Interviewer: What is the target?

Designer: NADP-dependent mannitol dehydrogenase from a basidiomycete fungus. The site is a patch of loops and helices mixing charged, polar and hydrophobic side chains. Every structure and binding effect here is predicted, and none is measured.

Interviewer: The target sequence is: MAPGFTISFVNKTIIVTGGNRGIGLAFTRAVAAAGANVAVIYRSAKDAVEVTEKVGKEFGVKTKAYQCDVSNTDIVTKTIQQIDADLGAISGLIANAGVSVVKPATELTHEDFKFVYDVNVFGVFNTCRAVAKLWLQKQQKGSIVVTSSMSSQIINQSSLNGSLTQVFYNSSKAACSNLVKGLAAEWASAGIRVNALSPGYVNTDQTAHMDKKIRDHQASNIPLNRFAQPEEMTGQAILLLSDHATYMTGGEYFIDGGQLIW

The starting nanobody, numbered sequentially rather than by an antibody scheme, is: QVQLVESGGGLVQVGGSLRLSCVVSGSDFDDDVVGWYRQAPGKRREMVADIYFTDRAKYAGSVKGRFTISRDNAKKTSYLQMNNVKPEDTGVYYCRLYNMLSYWGQGTQVTVSS

Co-folded model of the target and the binder:
């Protein structure tokens, strides 16, 4: 038995969008390890059901994967209702789903814009709204964590001399960070807290394939001199979802190894 | 590691058809935008078609109505169906993945003969 301070989600249900891979899977595992039942929302990954079931078996909690395009309002609404019926009262949401298109700005199209913004901005809003409507109807408190990015504030490099060309991703994450403030203000009186978690460079399947010279250069620009592991995102998320963060709302919390202060 | 491998190129008669494939490994694929480009000898590489995870596609004007891009997410594969081919379609065809680092395949040669 650990003395003193603990965080437990026993008998609570937490939703993680994009929770089947990368940082999202780390969130799914962390809340399950704290005792939560976990609903994983995924779009199309064929292994999402298996991955989600393995987490449930590992931590002895209920888990279920739900296929849902977060940009589709009707599907999101039905999915949230089904999660409530299947896993019990929803106490938290990690809105983590996101996409990007890497293209020079002069080549980006309106279709690229729709692709990015439908998921990163409207999909985040749509999911937050669906959960909040359920909480308001039940007069229930809750906590929402939205995965933003340090790219809401700074521009990443893709080479030793050049920027990562993803202007719609960057702008969508800035929009996402501001959306958190508005929702937090609007829902505060109902006891619904909304916060942004903004990762820096994290070791994922996507970043593992970076050219080593570029990757080492990127790491050298971080005070902690390395990329984070996905699990290093989870402590802040766990705190924000918990009853130990009741005065934290409308904030943006960077987990970037100090990169933004250099 | 992300790898893109094109196949299906070869010699095709004017007016004929050919189907190119691009198999992707080392990526989830499902959320990635996939594109096809081509490069004729002595010319710059040009966009042919893009496909989004929602099955929405965009085509270059020179191929619209003749080529069809598609994807099979279970097989992590994109296809370019080339119909009614013209001599101008001769070139090396590359697939491209528009994720964080923008990956390219090695290319497959298409030669349209009269």
């Amino acid at each position: 038995m650990a003395p003193g301070f603990t965080i437990s989600f026993v008998n609570k249900t937490i939703i993680v969008t994009g929770g089947n891979r990368g940082i999202g899977l780390a969130f799914t595992r962390a809340v399950a390890a704290a005792g939560a039942n976990v609903a994983v929302i995924y779009r199309s990954a064929k292994d999402a059901v298996e991955v989600t079931e393995k987490v449930g078996k590992e931590f002895g909690v209920k888990t279920k994967a739900y296929q849902c395009d977060v940009s589709n309002t009707d599907i999101v609404t039905k999915t949230i209702q089904q999660i409530d019926a299947d896993l019990g009262a929803i106490s938290g949401l990690i809105a983590n789903a996101g996409v990007s298109v890497v293209k020079p700005a002069t080549e980006l199209t309106h279709e690229d814009f729709k692709f990015v913004y439908d998921v990163n901005v409207f999909g985040v809003f749509n999911t937050c709204r669906a959960v909040a409507k359920l909480w308001l109807q039940k007069q229930q408190k809750g906590s929402i964590v939205v995965t933003s990015s340090m790219s809401s504030q700074i521009i990443n490099q893709s080479s030793l001399n050049g920027s990562l060309t993803q202007v719609f991703y960057n702008s969508s994450k800035a929009a996402c960070s501001n959306l958190v403030k508005g929702l937090a203000a609007e829902w505060a009186s109902a006891g619904i807290r909304v916060n942004a978690l903004s990762p820096g460079y994290v070791n994922t399947d996507q970043t593992a394939h970076m050219d080593k010279k570029i990757r080492d250069h990127q790491a050298s620009n971080i005070p902690l001199n390395r990329f984070a592991q996905p699990e290093e995102m989870t402590g802040q998320a766990i705190l924000l979802l918990s009853d130990h963060a009741t005065y934290m709302t409308g904030g943006e919390y960077f987990i970037d190894g100090g990169q933004l202060i250099w | 590691q992300v790898q893109l491998v094109e196949s299906g190129g070869g010699l095709v008669q004017v007016g004929g058809s050919l189907r190119l494939s691009c198999v992707v490994s080392g990526s989830d694929f499902d959320d990635d935008v996939v594109g096809w480009y081509r490069q004729a000898p002595g010319k710059r590489r040009e966009m042919v078609a893009d496909i989004y995870f929602t099955d929405r596609a965009k085509y270059a004007g020179s191929v619209k109505g003749r080529f069809t891009i598609s994807r099979d997410n279970a097989k992590k594969t994109s296809y370019l169906q080339m119909n009614n081919v013209k001599p101008e379609d001769t070139g090396v065809y590359y697939c491209r993945l528009y994720n964080m680092l923008s990956y390219w395949g090695q290319g497959t040669q298409v030669t349209v003969s009269s």

Should I expect Tyr52→Ser, in the nanobody's CDR2, to boost binding?

Designer: No, expect a decline. It trades an aromatic ring for a small polar group, but neither version docks convincingly, so contacts can't explain the result. The starting design remains the running best.

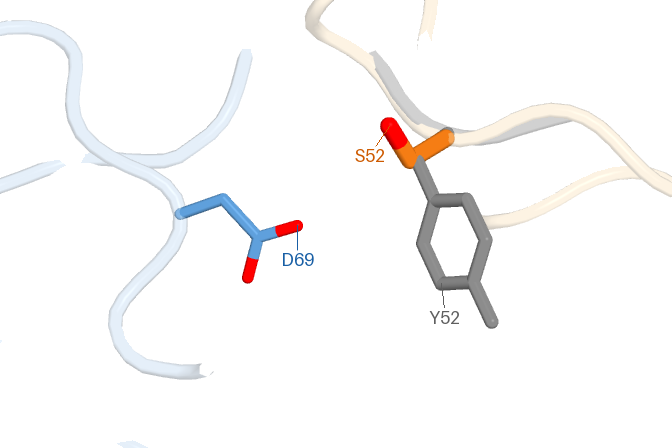
Tyr52→Ser near target Asp69, with the old binder laid onto the new pose; the old side chain is gray, the new one orange and target residues blue. Dashes in these pictures mark polar contacts in a single prediction; the description keeps to bonds found in a majority of the models.

Interviewer: Does Tyr52→Lys, with Tyr103→Phe in CDR3, help or hurt?

Designer: The prediction is that it hurts. Again there is no dependable pose to interpret, and both mutations are dropped.

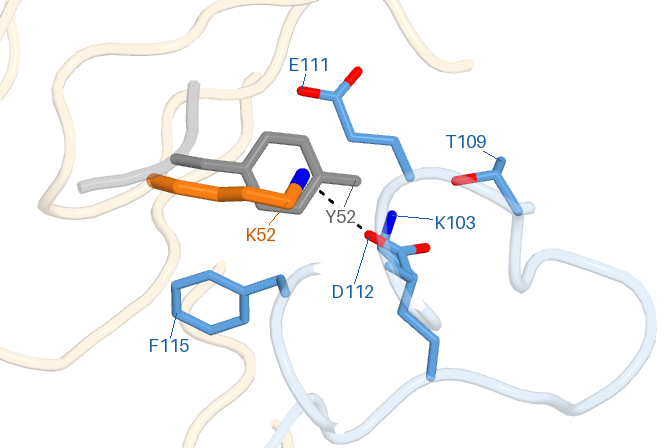
Tyr52→Lys with target Lys103, Thr109, Glu111, Asp112 and Phe115.

Interviewer: Take Asp28→Tyr and Asp31→Glu in CDR1, Phe53→Ser in CDR2 and Tyr98→Thr in CDR3. Does that mutant bind less well than the running best?

Designer: No, it is predicted to bind far better, and a clear pose emerges. Tyr28 rests against target Arg21 and hydrogen-bonds to Asp205. Glu31 forms a salt bridge with target Arg43 and a hydrogen bond with Ser44. Ser53 lies against target Phe115 and bonds to Arg43 through its own backbone, while Thr98 meets target Val102. Smaller residues at 53 and 98 may let the loops settle closer, but the four share the credit. All carry forward.

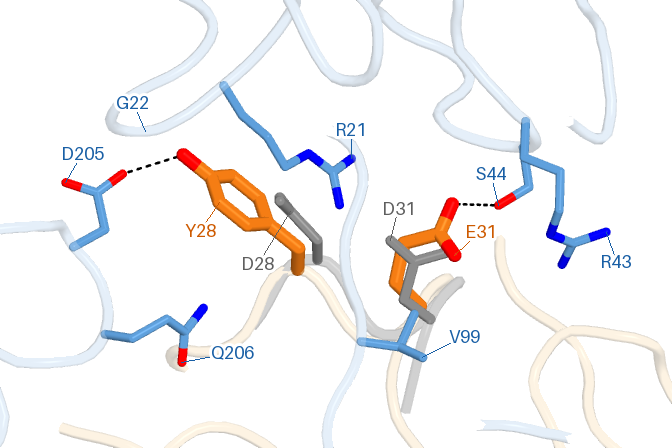
Asp31→Glu and Asp28→Tyr with target residues including Arg21, Arg43, Ser44 and Asp205.

Interviewer: Should I expect a boost from Ser53→Glu with Ser102→Phe in CDR3?

Designer: No, expect a decline. Ser53 contacts target Arg43 and Phe115, and Ser102 just grazes target Val102. With both enlarged, the pose becomes uncertain. Crowding is possible, though I can't single out either mutation. Both serines stay.

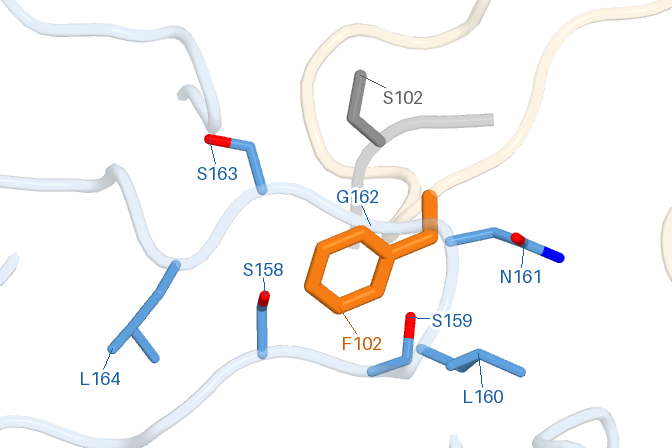
Ser102→Phe near the target stretch from Ser158 to Leu164, with the mutant laid onto the earlier design's pose.

Interviewer: Does Met100→Phe, in CDR3, help or hurt?

Designer: It is predicted to help. Met100 touches target Thr207, whereas Phe100 nestles among target Val99, Ser100, Tyr169 and Gln206. A broad, rigid ring probably fills that space better. The nanobody's Thr98 and Asn99 also gain hydrogen bonds to the target backbone at Val102 and Ser100. Thr98 loses its packing on Val102, and Arg96 its salt bridge to target Glu107, yet this becomes the running best.

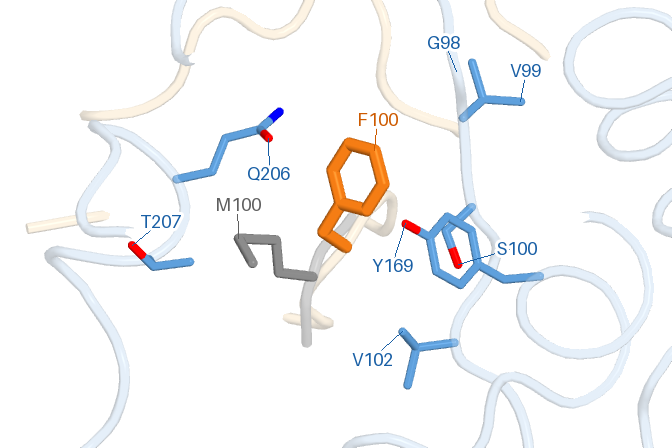
Met100→Phe with target residues including Val99, Ser100, Tyr169, Gln206 and Thr207.

Interviewer: With Thr98→Gln and Tyr103→Arg, does the mutant bind less well than the running best?

Designer: Yes, far less well, in the prediction. Thr98 sits against target Val101 and bonds to the Val102 backbone. Gln98 keeps a backbone bond there but leans on target Lys103 instead. Tyr103 skims target Gln206 and His209, while Arg103 finds no stable partner. The nanobody's Asn99 loses its hydrogen bond, and Phe100 shifts from target Val99 toward Thr207 and Met210. The loop seems displaced, and neither mutation is kept.

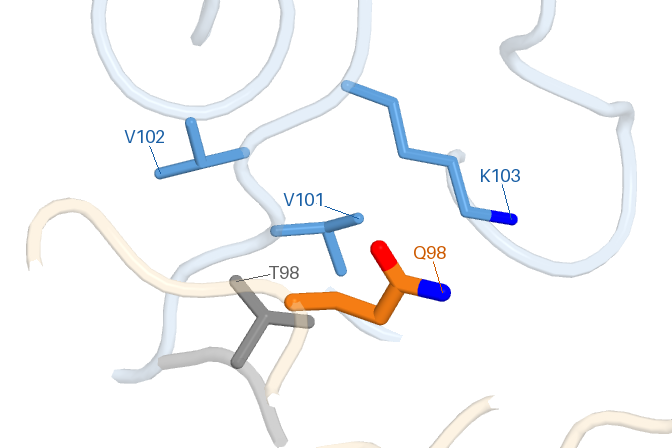
Thr98→Gln with target Val101, Val102 and Lys103.

Interviewer: Should I expect Arg96→Phe and Leu101→Met, both in CDR3, to boost binding?

Designer: Yes, a boost is likely. Arg96 presses against target Lys103, putting two positive charges together. Phe96 keeps the contact, presumably without the repulsion. Met101 touches target Met210 just as leucine does, and the nanobody's Ser102 gains a hydrogen bond to the target's Val102 backbone. Both mutations join the running best, with their separate contributions unknown.

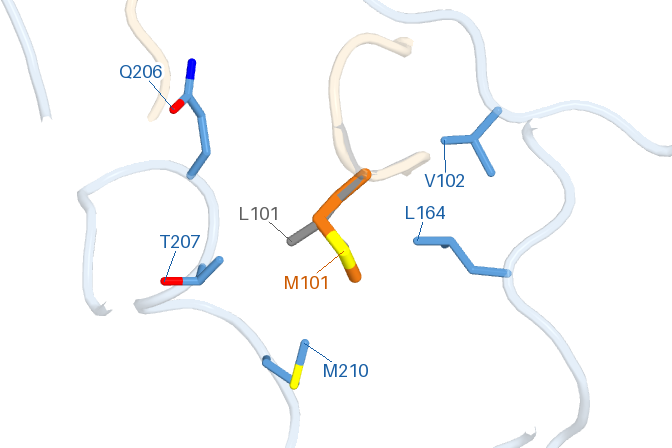
Leu101→Met with target Val102, Leu164, Gln206, Thr207 and Met210.

Interviewer: Does Glu31→Tyr with Ser53→Arg help or hurt?

Designer: It is expected to hurt badly. In the running best, Glu31 only brushes target Arg21 and Phe115, while Ser53 hydrogen-bonds to target Arg43. The mutant has no reliable pose. Removing an acid and adding a bulky cation near those arginines could be unfavorable, but that is inference. Both are discarded.

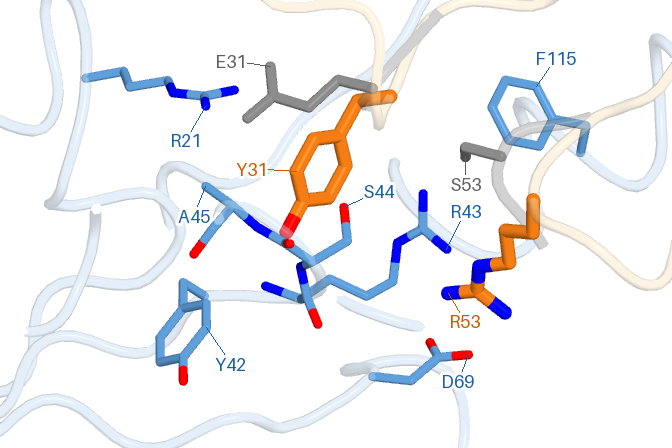
Glu31→Tyr and Ser53→Arg near target Arg21, Arg43 and Phe115, with the mutant laid onto the earlier design's pose.

Interviewer: Does the Phe96→Ile mutant bind less well than the running best?

Designer: Yes, much less well, as modelled. Phe96 reaches target Lys103, whereas Ile96 makes no lasting contact. The nanobody also loses Thr98's packing on target Val101 and Ser102's hydrogen bond. Arginine and phenylalanine both reach that lysine, so length appears to matter, and hydrophobicity alone isn't enough. Phe96 stays.

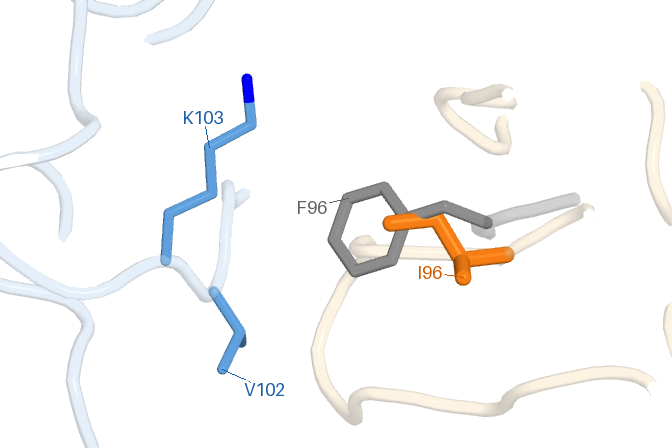
Phe96→Ile with target Val102 and Lys103.

Interviewer: Should I expect a boost from Gly26→Gln in CDR1 and Asn99→Val in CDR3?

Designer: No, expect a steep decline. Gly26's backbone hydrogen bond to target His209 gives way to simple packing. Asn99 bonds to the target's Ser100 backbone, which valine's side chain cannot do. The nanobody's Phe100 also leaves target Val99, Ser100 and Tyr169 for Met210. Asn99 may help seat that ring, though the paired mutations blur the cause. Neither is kept.

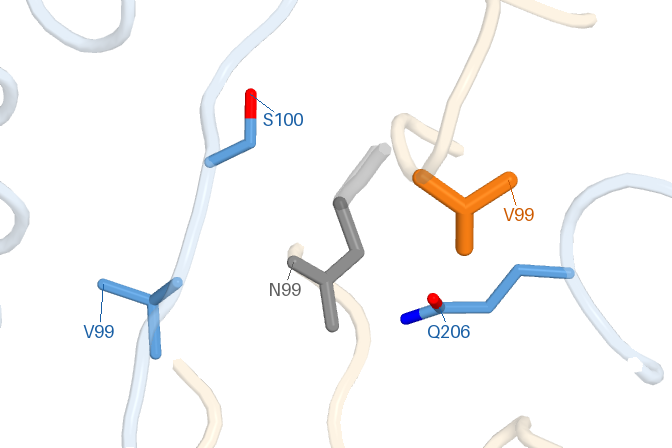
Asn99→Val with target Val99, Ser100 and Gln206.

Interviewer: Does Val33→Thr in CDR1, with Ala57→Thr in CDR2, help or hurt?

Designer: It is predicted to help, although the local contacts don't show why. Val33 lies against target Phe115, while Thr33 only skims it and Val101. Position 57 has no consistent contact either way. The gains appear elsewhere: the nanobody's Asp30 bonds to the target's Lys46 backbone, and its Arg56 forms a salt bridge with target Asp118. Both threonines carry forward.

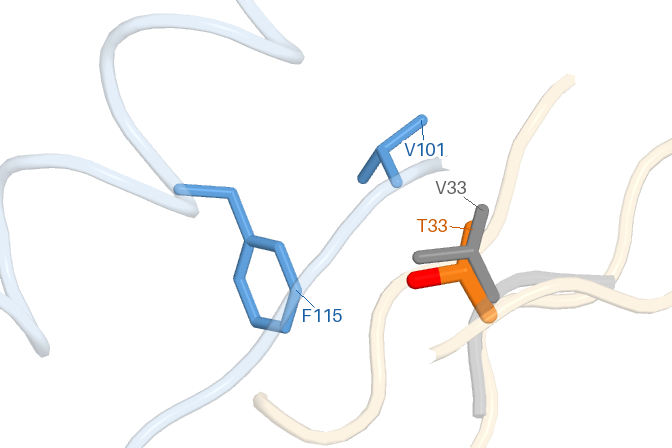
Val33→Thr with target Val101 and Phe115.

Interviewer: With Asp30→Tyr in CDR1 and Phe100→Lys, does the mutant bind less well than the running best?

Designer: Yes, weaker binding is predicted. Asp30 has a salt bridge to target Arg21 and a hydrogen bond to the Lys46 backbone. Tyr30 loses both, though it still lies along target Ser44, Ala45 and Lys46. Lys100 touches target Tyr169 and Gln206 but gives up Val99 and Ser100. Either loss could matter, and both mutations are set aside.

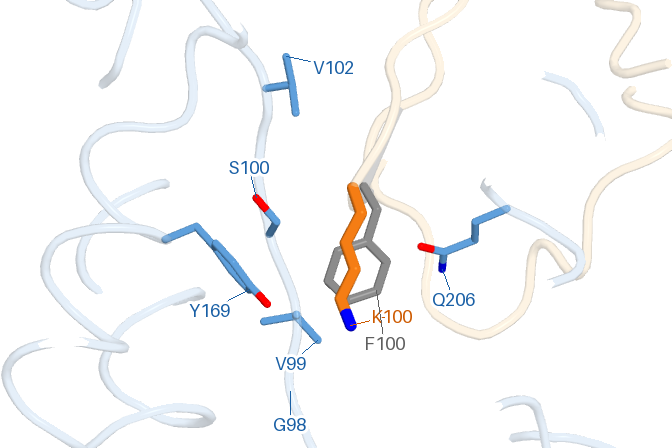
Phe100→Lys with target residues including Val99, Ser100, Tyr169 and Gln206.

Interviewer: Should I expect Thr54→Asn, in CDR2, to boost binding?

Designer: No, expect essentially no change. Both small polar residues rest on target Phe115 and seem to do the same job. The running best keeps threonine.

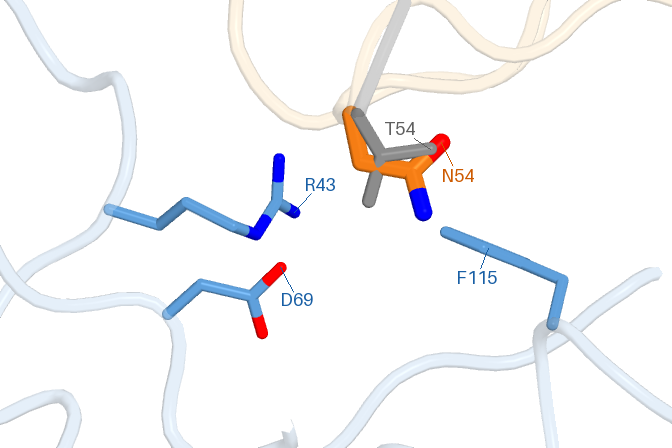
Thr54→Asn with target Arg43, Asp69 and Phe115.

Interviewer: Does Asp30→Met alone help or hurt?

Designer: It hurts, by the prediction. Met30 still touches target Ser44 and Ala45, but the Arg21 salt bridge and the hydrogen bonds to Ser44 and Lys46 disappear. The nanobody's Tyr28 also moves from target Asp205 toward Ala45 and Asp47. As with tyrosine at 30, packing apparently can't replace the carboxylate, so aspartate stays.

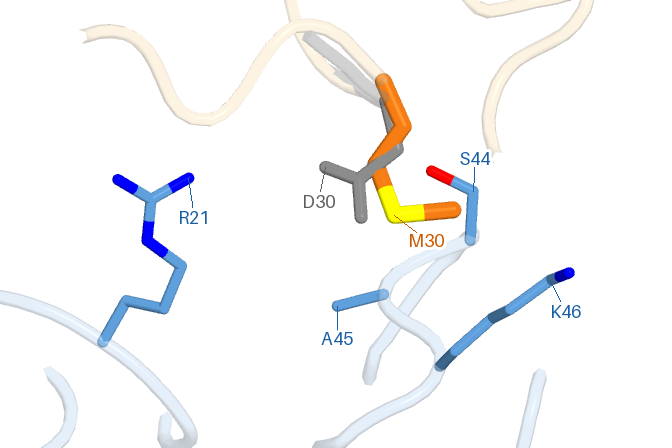
Asp30→Met with target Arg21, Ser44, Ala45 and Lys46.

Interviewer: Which design is best overall?

Designer: The mutant that adds Val33→Thr and Ala57→Thr. It is predicted to bind far better than the start, with a well-defined interface. Its sequence is: QVQLVESGGGLVQVGGSLRLSCVVSGSYFDEDTVGWYRQAPGKRREMVADIYSTDRTKYAGSVKGRFTISRDNAKKTSYLQMNNVKPEDTGVYYCFLTNFMSYWGQGTQVTVSS

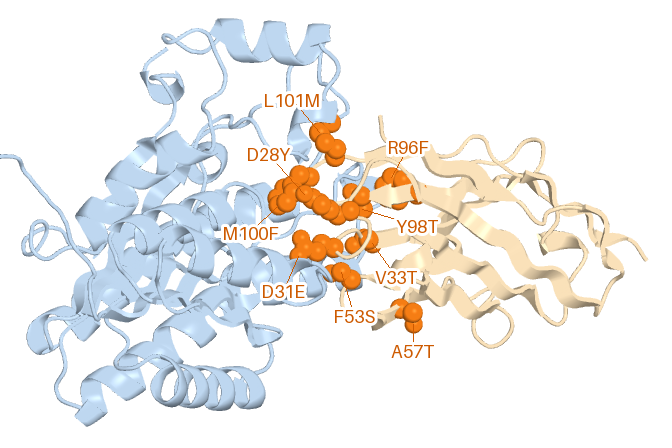
The whole final complex, with the target pale blue, the binder pale orange and side chains that differ from the start as orange spheres.

Interviewer: So what does this target want from a binder?

Designer: In CDR3, the predictions favor aromatic rings at 96, against target Lys103, and at 100, among target Val99, Ser100, Tyr169 and Gln206. Single mutations support both. They also favor small polar residues at 98, 99 and 102 that hydrogen-bond to the target backbone at Ser100 and Val102, though that evidence comes from combined mutations.

In CDR1, they favor acids facing target Arg21, especially Asp30, along with Tyr28 reaching target Asp205 and Gly26 beside target His209. In CDR2, the best model has Tyr52 against target Glu111, Asp112 and Phe115, a small Ser53 by target Arg43, and threonine or asparagine at 54. Salt bridges join the nanobody's Asp50 and Arg56 to target Lys103 and Asp118.

The predictions argue against an uncharged residue at 30 or a short, branched one at 96. More tentatively, avoid large charged residues at 53, a positive charge beside target Lys103, and mutations that shift Phe100 out of its niche.